The target is an O-methyltransferase from Oscillatoriales.

Target sequence: MDYLKFIEMLPQQYENWGTDSVKPCSDKFQEVLDRVQGTTTANLMQLINLAVSCLEPGEIYCEIGTYQGSSLIGALLDQGDRHAYGVDNFSEWDESSESYETLIENLTQFKVLDRVEFYNEDFERFLLDLRDRQPTPKVGVYFYDCAYDYRSQLIGLLFMKNFLADRALVIVNNGHWKTVQQAQKDFIAAHPECQAIAELSTVVGEATFGNGIQVLSWTSSSNNRYSAASEQNRDRQPVG

Starting nanobody, numbered sequentially rather than by an antibody scheme: EVQLVESGGGLVQAGGSLRLSCVASGIINGEPQQAWYRQPPGNERDWVATIHEGDTVDADSVKGRFTVSRDNAKNTLYLQMNSLEPEDTATYYCWDASEFIWGQGTLVTVSS

Backbone model:
Amino acid sequence: MDYLKFIEMLPQQYENWGTDSVKPCSDKFQEVLDRVQGTTTANLMQLINLAVSCLEPGEIYCEIGTYQGSSLIGALLDQGDRHAYGVDNFSEWDESSESYETLIENLTQFKVLDRVEFYNEDFERFLLDLRDRQPTPKVGVYFYDCAYDYRSQLIGLLFMKNFLADRALVIVNNGHWKTVQQAQKDFIAAHPECQAIAELSTVVGEATFGNGIQVLSWTSSSNNRYSAASEQNRDRQPVG
Amino acid sequence: EVQLVESGGGLVQAGGSLRLSCVASGIINGEPQQAWYRQPPGNERDWVATIHEGDTVDADSVKGRFTVSRDNAKNTLYLQMNSLEPEDTATYYCWDASEFIWGQGTLVTVSS
Repeated sequence: MDYLKFIEMLPQQYENWGTDSVKPCSDKFQEVLDRVQGTTTANLMQLINLAVSCLEPGEIYCEIGTYQGSSLIGALLDQGDRHAYGVDNFSEWDESSESYETLIENLTQFKVLDRVEFYNEDFERFLLDLRDRQPTPKVGVYFYDCAYDYRSQLIGLLFMKNFLADRALVIVNNGHWKTVQQAQKDFIAAHPECQAIAELSTVVGEATFGNGIQVLSWTSSSNNRYSAASEQNRDRQPVG
Repeated sequence: EVQLVESGGGLVQAGGSLRLSCVASGIINGEPQQAWYRQPPGNERDWVATIHEGDTVDADSVKGRFTVSRDNAKNTLYLQMNSLEPEDTATYYCWDASEFIWGQGTLVTVSS
């Protein structure tokens, strides 16, 4: 996906960008909020929708933490034949079968169901099982919206990296939490492929981007492989 | 690669029944997520029913009349259609999530 285009176009999607009154130019995300239960915001849906519009052919959107589908629907509105994986086991909500039926009904209501492959399973198991998928997916946009403890956050990044497209965008919810921030910091420090490119915060007392949104870029290690090898060789080279 | 082939469509009188079949060829990853859609003449394609891991969800317009099911041994998806009405006239398509694949469709015509 083209994350440079995404960054350039992002402010143009909003009224009052950079203020407490920020909202999408489009009203379509409000319709999703009115009809679908969830904790997402119109601002987040617009951000993800723009990211999906920047996918290259054959790349998919992958969302961990789908619940009843509001962010997944927001991602796919007006996106033509863009395809998505959605992942949830509904353990946080304790209503698994009723929530699955509601998810299907919501996706149908917004006419996006035929573009979604849903995985009703734990996200760690989903990420492990993805290795055996044929063909192996190319994830251009990855949205993590699940457990925000350090370990879960780091697993969400470490296990997904092998399925990211050559250029990809990683969007992490709950960036307000120190555990989330630390997991990202540690991941970025270990991976020259990954850079933090935006942080979208909620102003105190306002819910403009919920619990904070972290946006990371990913660029394939093929361009960085000889640099890492050269650095390793310098560390090993004898004095001389 | 997965291919989907529907069969069982035809002409039926109102109040009648039909059973549609969709045979999938090729490798399906894990438990299939599959669905039936229909496209009435001159209209958009509408969702009918979904099956995934034995769980089914039906559109309100067909609840109690249509039943989606699957025979895993035959790799075949079924739609049992009972109490057919003229409004059920459409081309019926099967769909599979694994590669977002559609069948070519089978025509159902319900005469009054």

The structures and effects described here are computed predictions, and none has been verified by measurement.

The first mutant, N29S in CDR1, is predicted to be about as good a binder as the starting design. The binder's N29 rests against target R133 and forms a hydrogen bond with the backbone of Q134, whereas the shorter serine keeps no lasting hold on the target. These loop contacts therefore appear dispensable. The starting design remains the baseline.

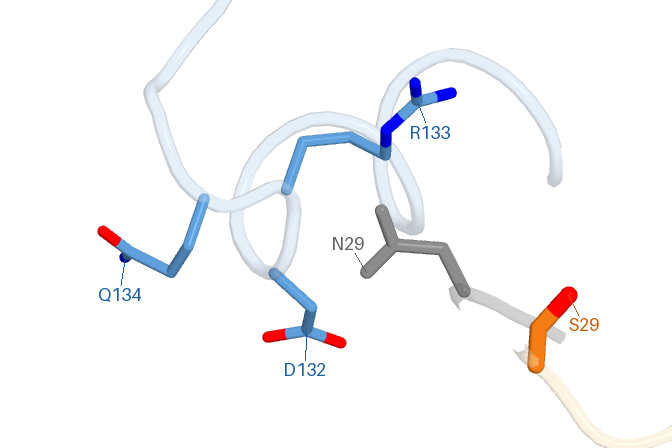
The N29S site beside target D132, R133 and Q134, with the old side chain in gray, the new one in orange and target residues in blue. Each close-up shows one of several predicted models, with close polar atoms joined by dashes; the description keeps to bonds found in a majority of the models.

Swapping in E99D and F100Y, both in CDR3, is expected to leave the nanobody a far weaker binder. In the baseline, binder E99 only grazes target Q134 and P135, while binder F100 lies against H83, R115, V116 and E117. The mutant cannot be placed reliably on the target. A tyrosine hydroxyl may be hard to accommodate where the phenyl ring sits, but the shortened acid could also contribute. Neither mutation is kept.

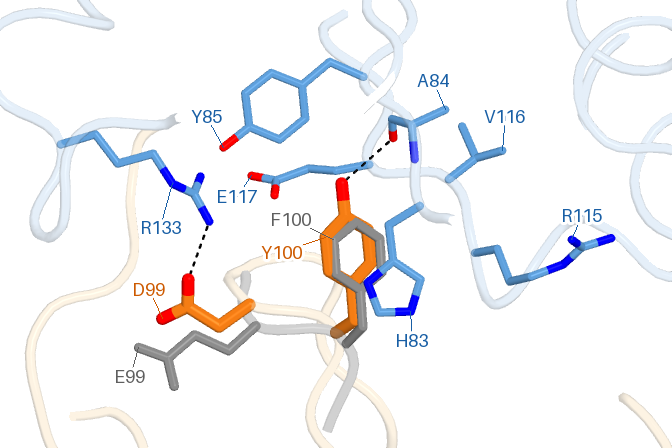
E99D and F100Y, with target H83, R115, V116, E117 and R133 among the residues drawn.

Carrying A97H and F100P, the binder is predicted to bind far worse than the baseline, and no dependable bound arrangement emerges. The methyl group of binder A97 normally sits against target E117, where an imidazole would need much more room. Proline removes the aromatic surface of binder F100 and constrains the CDR3 backbone. Either change could be responsible, and both are discarded.

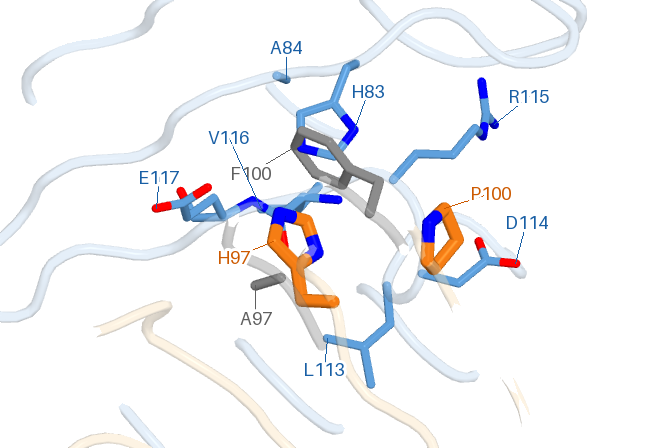
A97H and F100P near target H83 and the stretch from L113 to E117.

In this binder, A97N with S98N sharply reduces predicted binding, again leaving the complex ill defined. Binder S98 bonds to target R133 through its own backbone, which asparagine could in principle do too. That makes crowding at position 97, next to target E117, a plausible cause, though the pair does not isolate it. The baseline stands.

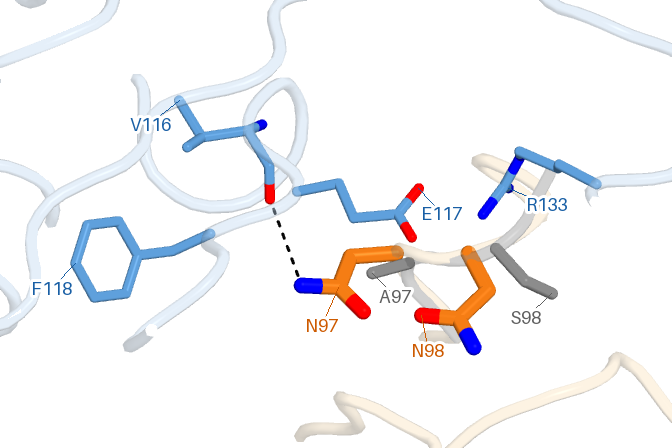
A97N and S98N with target V116, E117, F118 and R133.

The predicted affinity conferred by D55K, in CDR2, exceeds that of the baseline. Direct contacts explain little: the aspartate brushes target Y100, and the lysine brushes Y100 and S97. This part of the target carries the acidic E98 and E101, so replacing a negative charge with a positive one may improve the electrostatic match. Elsewhere, a salt bridge appears between binder D46 and target K111. The D55K mutant becomes the baseline.

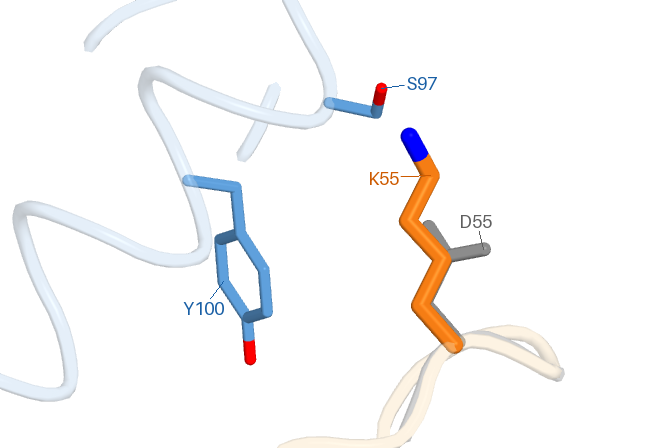
D55K beside target S97 and Y100.

Once K55Y and A97K are made, the modelled interaction with the target is severely undermined. The binder gives up its positive charge near target S97 and Y100 and puts a long side chain where alanine met E117. Although lysine might seem a natural partner for that glutamate, the model finds no convincing way to dock the mutant. Every enlargement of binder position 97 so far has fared badly, but always alongside another mutation. Both changes are dropped.

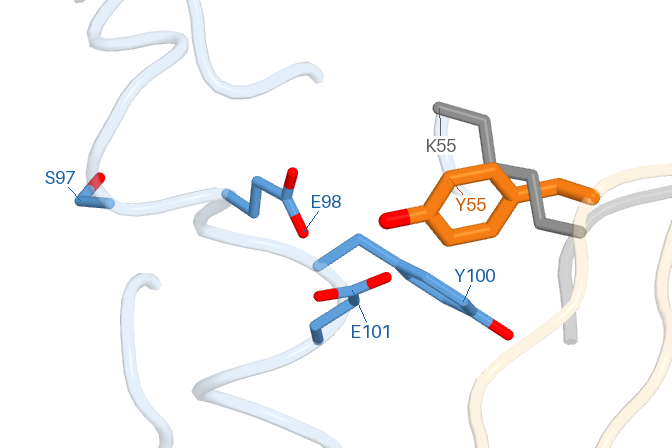
K55Y with target S97, E98, Y100 and E101.

The mutant combining K55F and V57I is predicted to be a far worse binder than the baseline. Phenylalanine leans on target S97 and Y100 more fully than lysine does. However, where binder V57 meets helix residues Y100, E101 and I104, isoleucine keeps only E101 and I104. Binder H52 also loses its packing against target Y100, while binder N29 gains contact with R133. The added bulk may disturb the seating of CDR2 on the helix, and the lost charge may matter too. K55 and V57 stay.

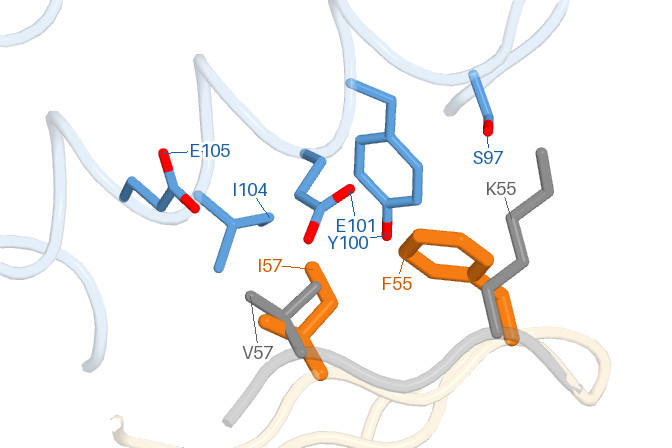
K55F and V57I with target S97, Y100, E101, I104 and E105.

Swapping in V57L and F100W is expected to make the nanobody a weaker binder. Leucine preserves the contacts of valine with target Y100, E101 and I104. Tryptophan retains H83, R115 and E117, reaches I60 and Y85, and forms a hydrogen bond with the R115 backbone, but it loses V116. A wider spread of contacts need not mean a better fit, although the cost cannot be assigned to either mutation alone. The baseline is unchanged.

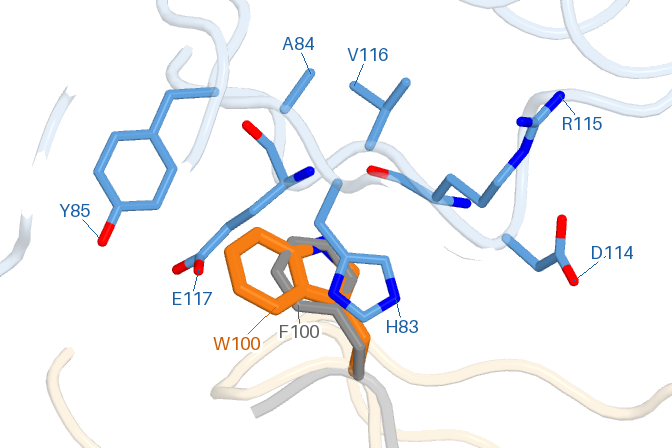
F100W with target H83, A84, Y85 and D114 through E117.

Carrying Q33L in CDR1, the binder is predicted to bind far worse, and its position on the target becomes uncertain. The amide of binder Q33 forms hydrogen bonds with the backbone of target strand residues V116 and F118. Leucine is similar in size but can neither donate nor accept such bonds through its side chain. Because this mutation stands alone, it is good evidence that the polar link to the strand matters. Q33 is retained.

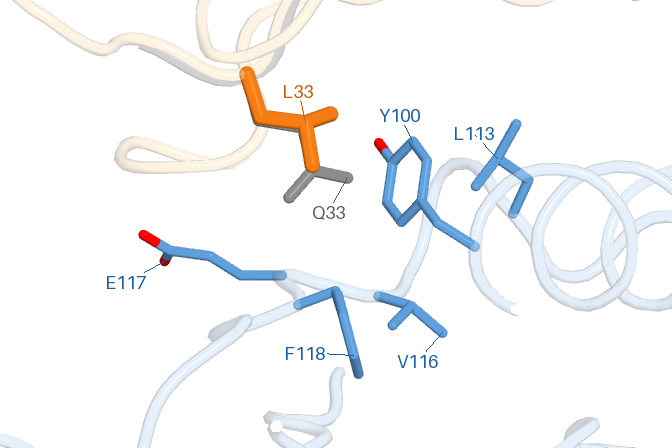
Q33L, laid onto the earlier design's pose, with target Y100, L113, V116, E117 and F118.

In this binder, E99P leaves predicted binding essentially unaltered. Binder E99 lies at the fringe of target R133 and P135, and proline makes no persistent contact. Binder N29 gains packing against R133 and S98 gains a hydrogen bond to it, while H52 loses its packing on target Y100. Tolerance of so different a residue suggests that the glutamate contributes little. The mutation is not carried forward.

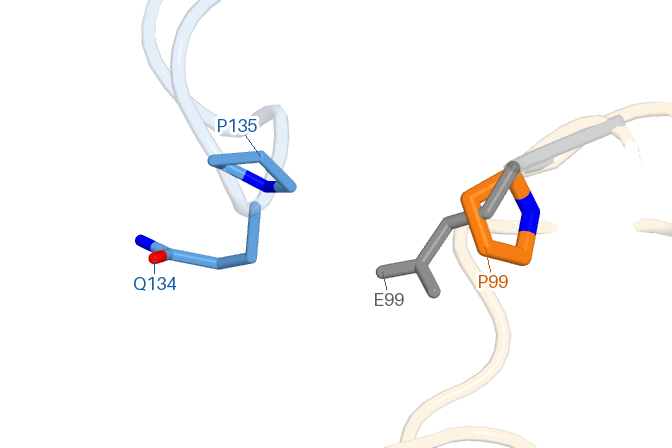
E99P near target Q134 and P135.

The computed affinity conferred by H52Q and E99Q exceeds that of the baseline. Like histidine, glutamine at binder position 52 lies against target Y100 and forms a hydrogen bond with it, but the flexible amide also reaches the backbone of F118. CDR2 thus links the helix to the strand that Q33 already engages. Binder Q99 stays peripheral, near target Q134 and P135. The new backbone bond is an attractive explanation, though removal of the charge at 99 may also help. Both mutations enter the baseline.

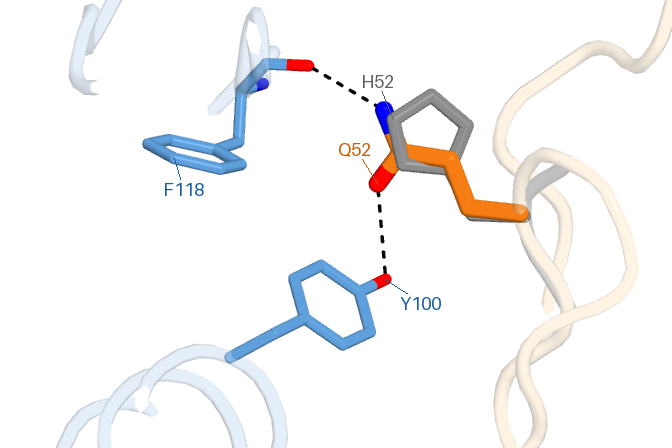
H52Q with target Y100 and F118.

Once Q52V and W95N are made, the predicted interaction is badly weakened, with no trustworthy model of the complex. Valine cannot reproduce the hydrogen bonds of binder Q52 to target Y100 and F118. Binder W95 covers target D114 and bonds to its backbone, a combination that the much smaller asparagine is unlikely to match. Separate anchors are removed together, so their individual worth is unresolved. The baseline keeps both.

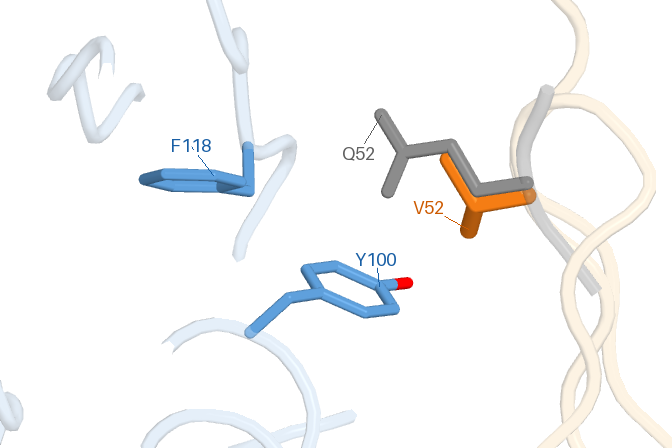
Q52V with target Y100 and F118.

The F100R mutant is predicted to be a worse binder than the baseline. Arginine touches target H83 and forms a hydrogen bond with it, but gives up the contacts of phenylalanine with R115, V116 and E117. Binder Y37 and W95 also lose their hydrogen bonds to the D114 backbone, and a new salt bridge from binder E44 to target K111 does not make up the difference. The phenyl ring seems to help seat the neighbouring binder residues as well as covering its own patch. F100 stays.

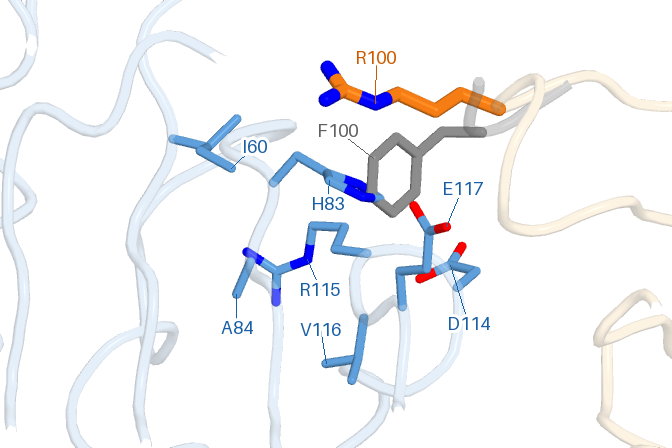
F100R with target I60, H83, A84 and D114 through E117.

Swapping in E31R and S98Y is expected to make the nanobody a stronger binder. Binder E31 has no stable partner, whereas arginine forms a salt bridge with target E121. At binder position 98, the backbone bond from serine to target R133 gives way to a tyrosine that lies against R133 and bonds to the Q134 backbone. Binder Q99 now bonds to that backbone as well. Charge pairing and an aromatic ring against arginine are both chemically favorable, and either or both may account for the gain. This mutant becomes the baseline.

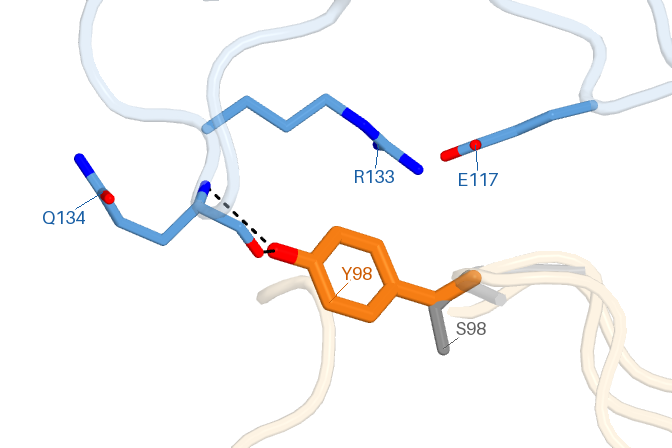
S98Y with target E117, R133 and Q134.

Carrying Q33L and Y98A, the binder is predicted to bind worse than the baseline. Leucine sits loosely among target Y100, L113, V116 and F118, without the backbone bonds of glutamine. Alanine at binder position 98 bonds to R133 through its backbone but lacks the contacts of the tyrosine, and Q99 releases Q134. Binder T50 gains contact with target I104, while W47 loses L113. Unlike the earlier Q33L mutant, this one has a defined binding mode, perhaps supported by the mutations accumulated since. Neither change is kept.

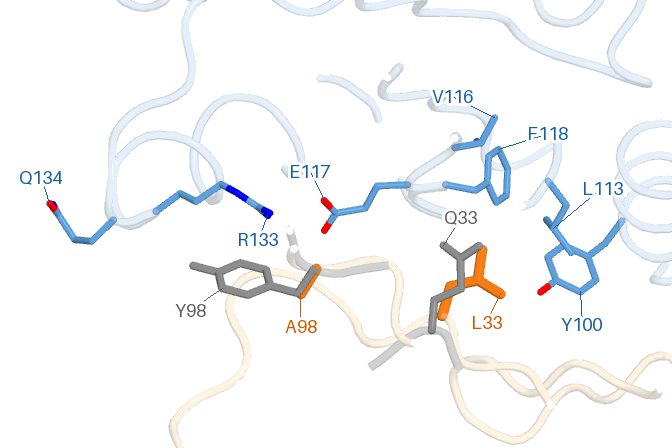
Q33L and Y98A with target Y100, L113, V116, E117, F118, R133 and Q134.

The best design overall carries E31R, H52Q, D55K, S98Y and E99Q. It is predicted to bind far better than the starting nanobody, and its interface is modelled with confidence.

Final sequence: EVQLVESGGGLVQAGGSLRLSCVASGIINGRPQQAWYRQPPGNERDWVATIQEGKTVDADSVKGRFTVSRDNAKNTLYLQMNSLEPEDTATYYCWDAYQFIWGQGTLVTVSS

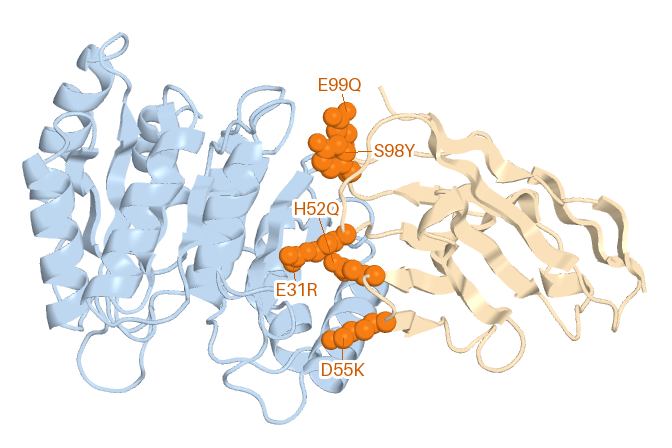
The whole final complex, with the target in pale blue, the binder in pale orange and side chains that differ from the start as orange spheres.

The predictions favor a binder that satisfies the target's exposed backbone. Glutamines at binder positions 33 and 52 serve V116 and F118, with Q52 also holding target Y100. Binder W95 bonds to the backbone of D114 and, together with W102, covers that residue. Around these polar anchors, closely fitted side chains are preferred: binder F100 against H83 and R115 through E117, A97 against E117, and V57 and W47 along the helix from target Y100 to T108.

The predicted gains lie mostly at the margins. They come with lysine at binder position 55 near the acidic helix, arginine at 31 opposite target E121, and tyrosine at 98 against R133, although only the lysine is tested alone. Binder positions 29 and 99 appear more forgiving. The clearest changes to avoid are leucine at 33 and arginine at 100. Larger residues at 57 and 97, aromatic residues at 55, other replacements of F100 and the joint loss of Q52 and W95 are also disfavored, though only on the evidence of paired mutations.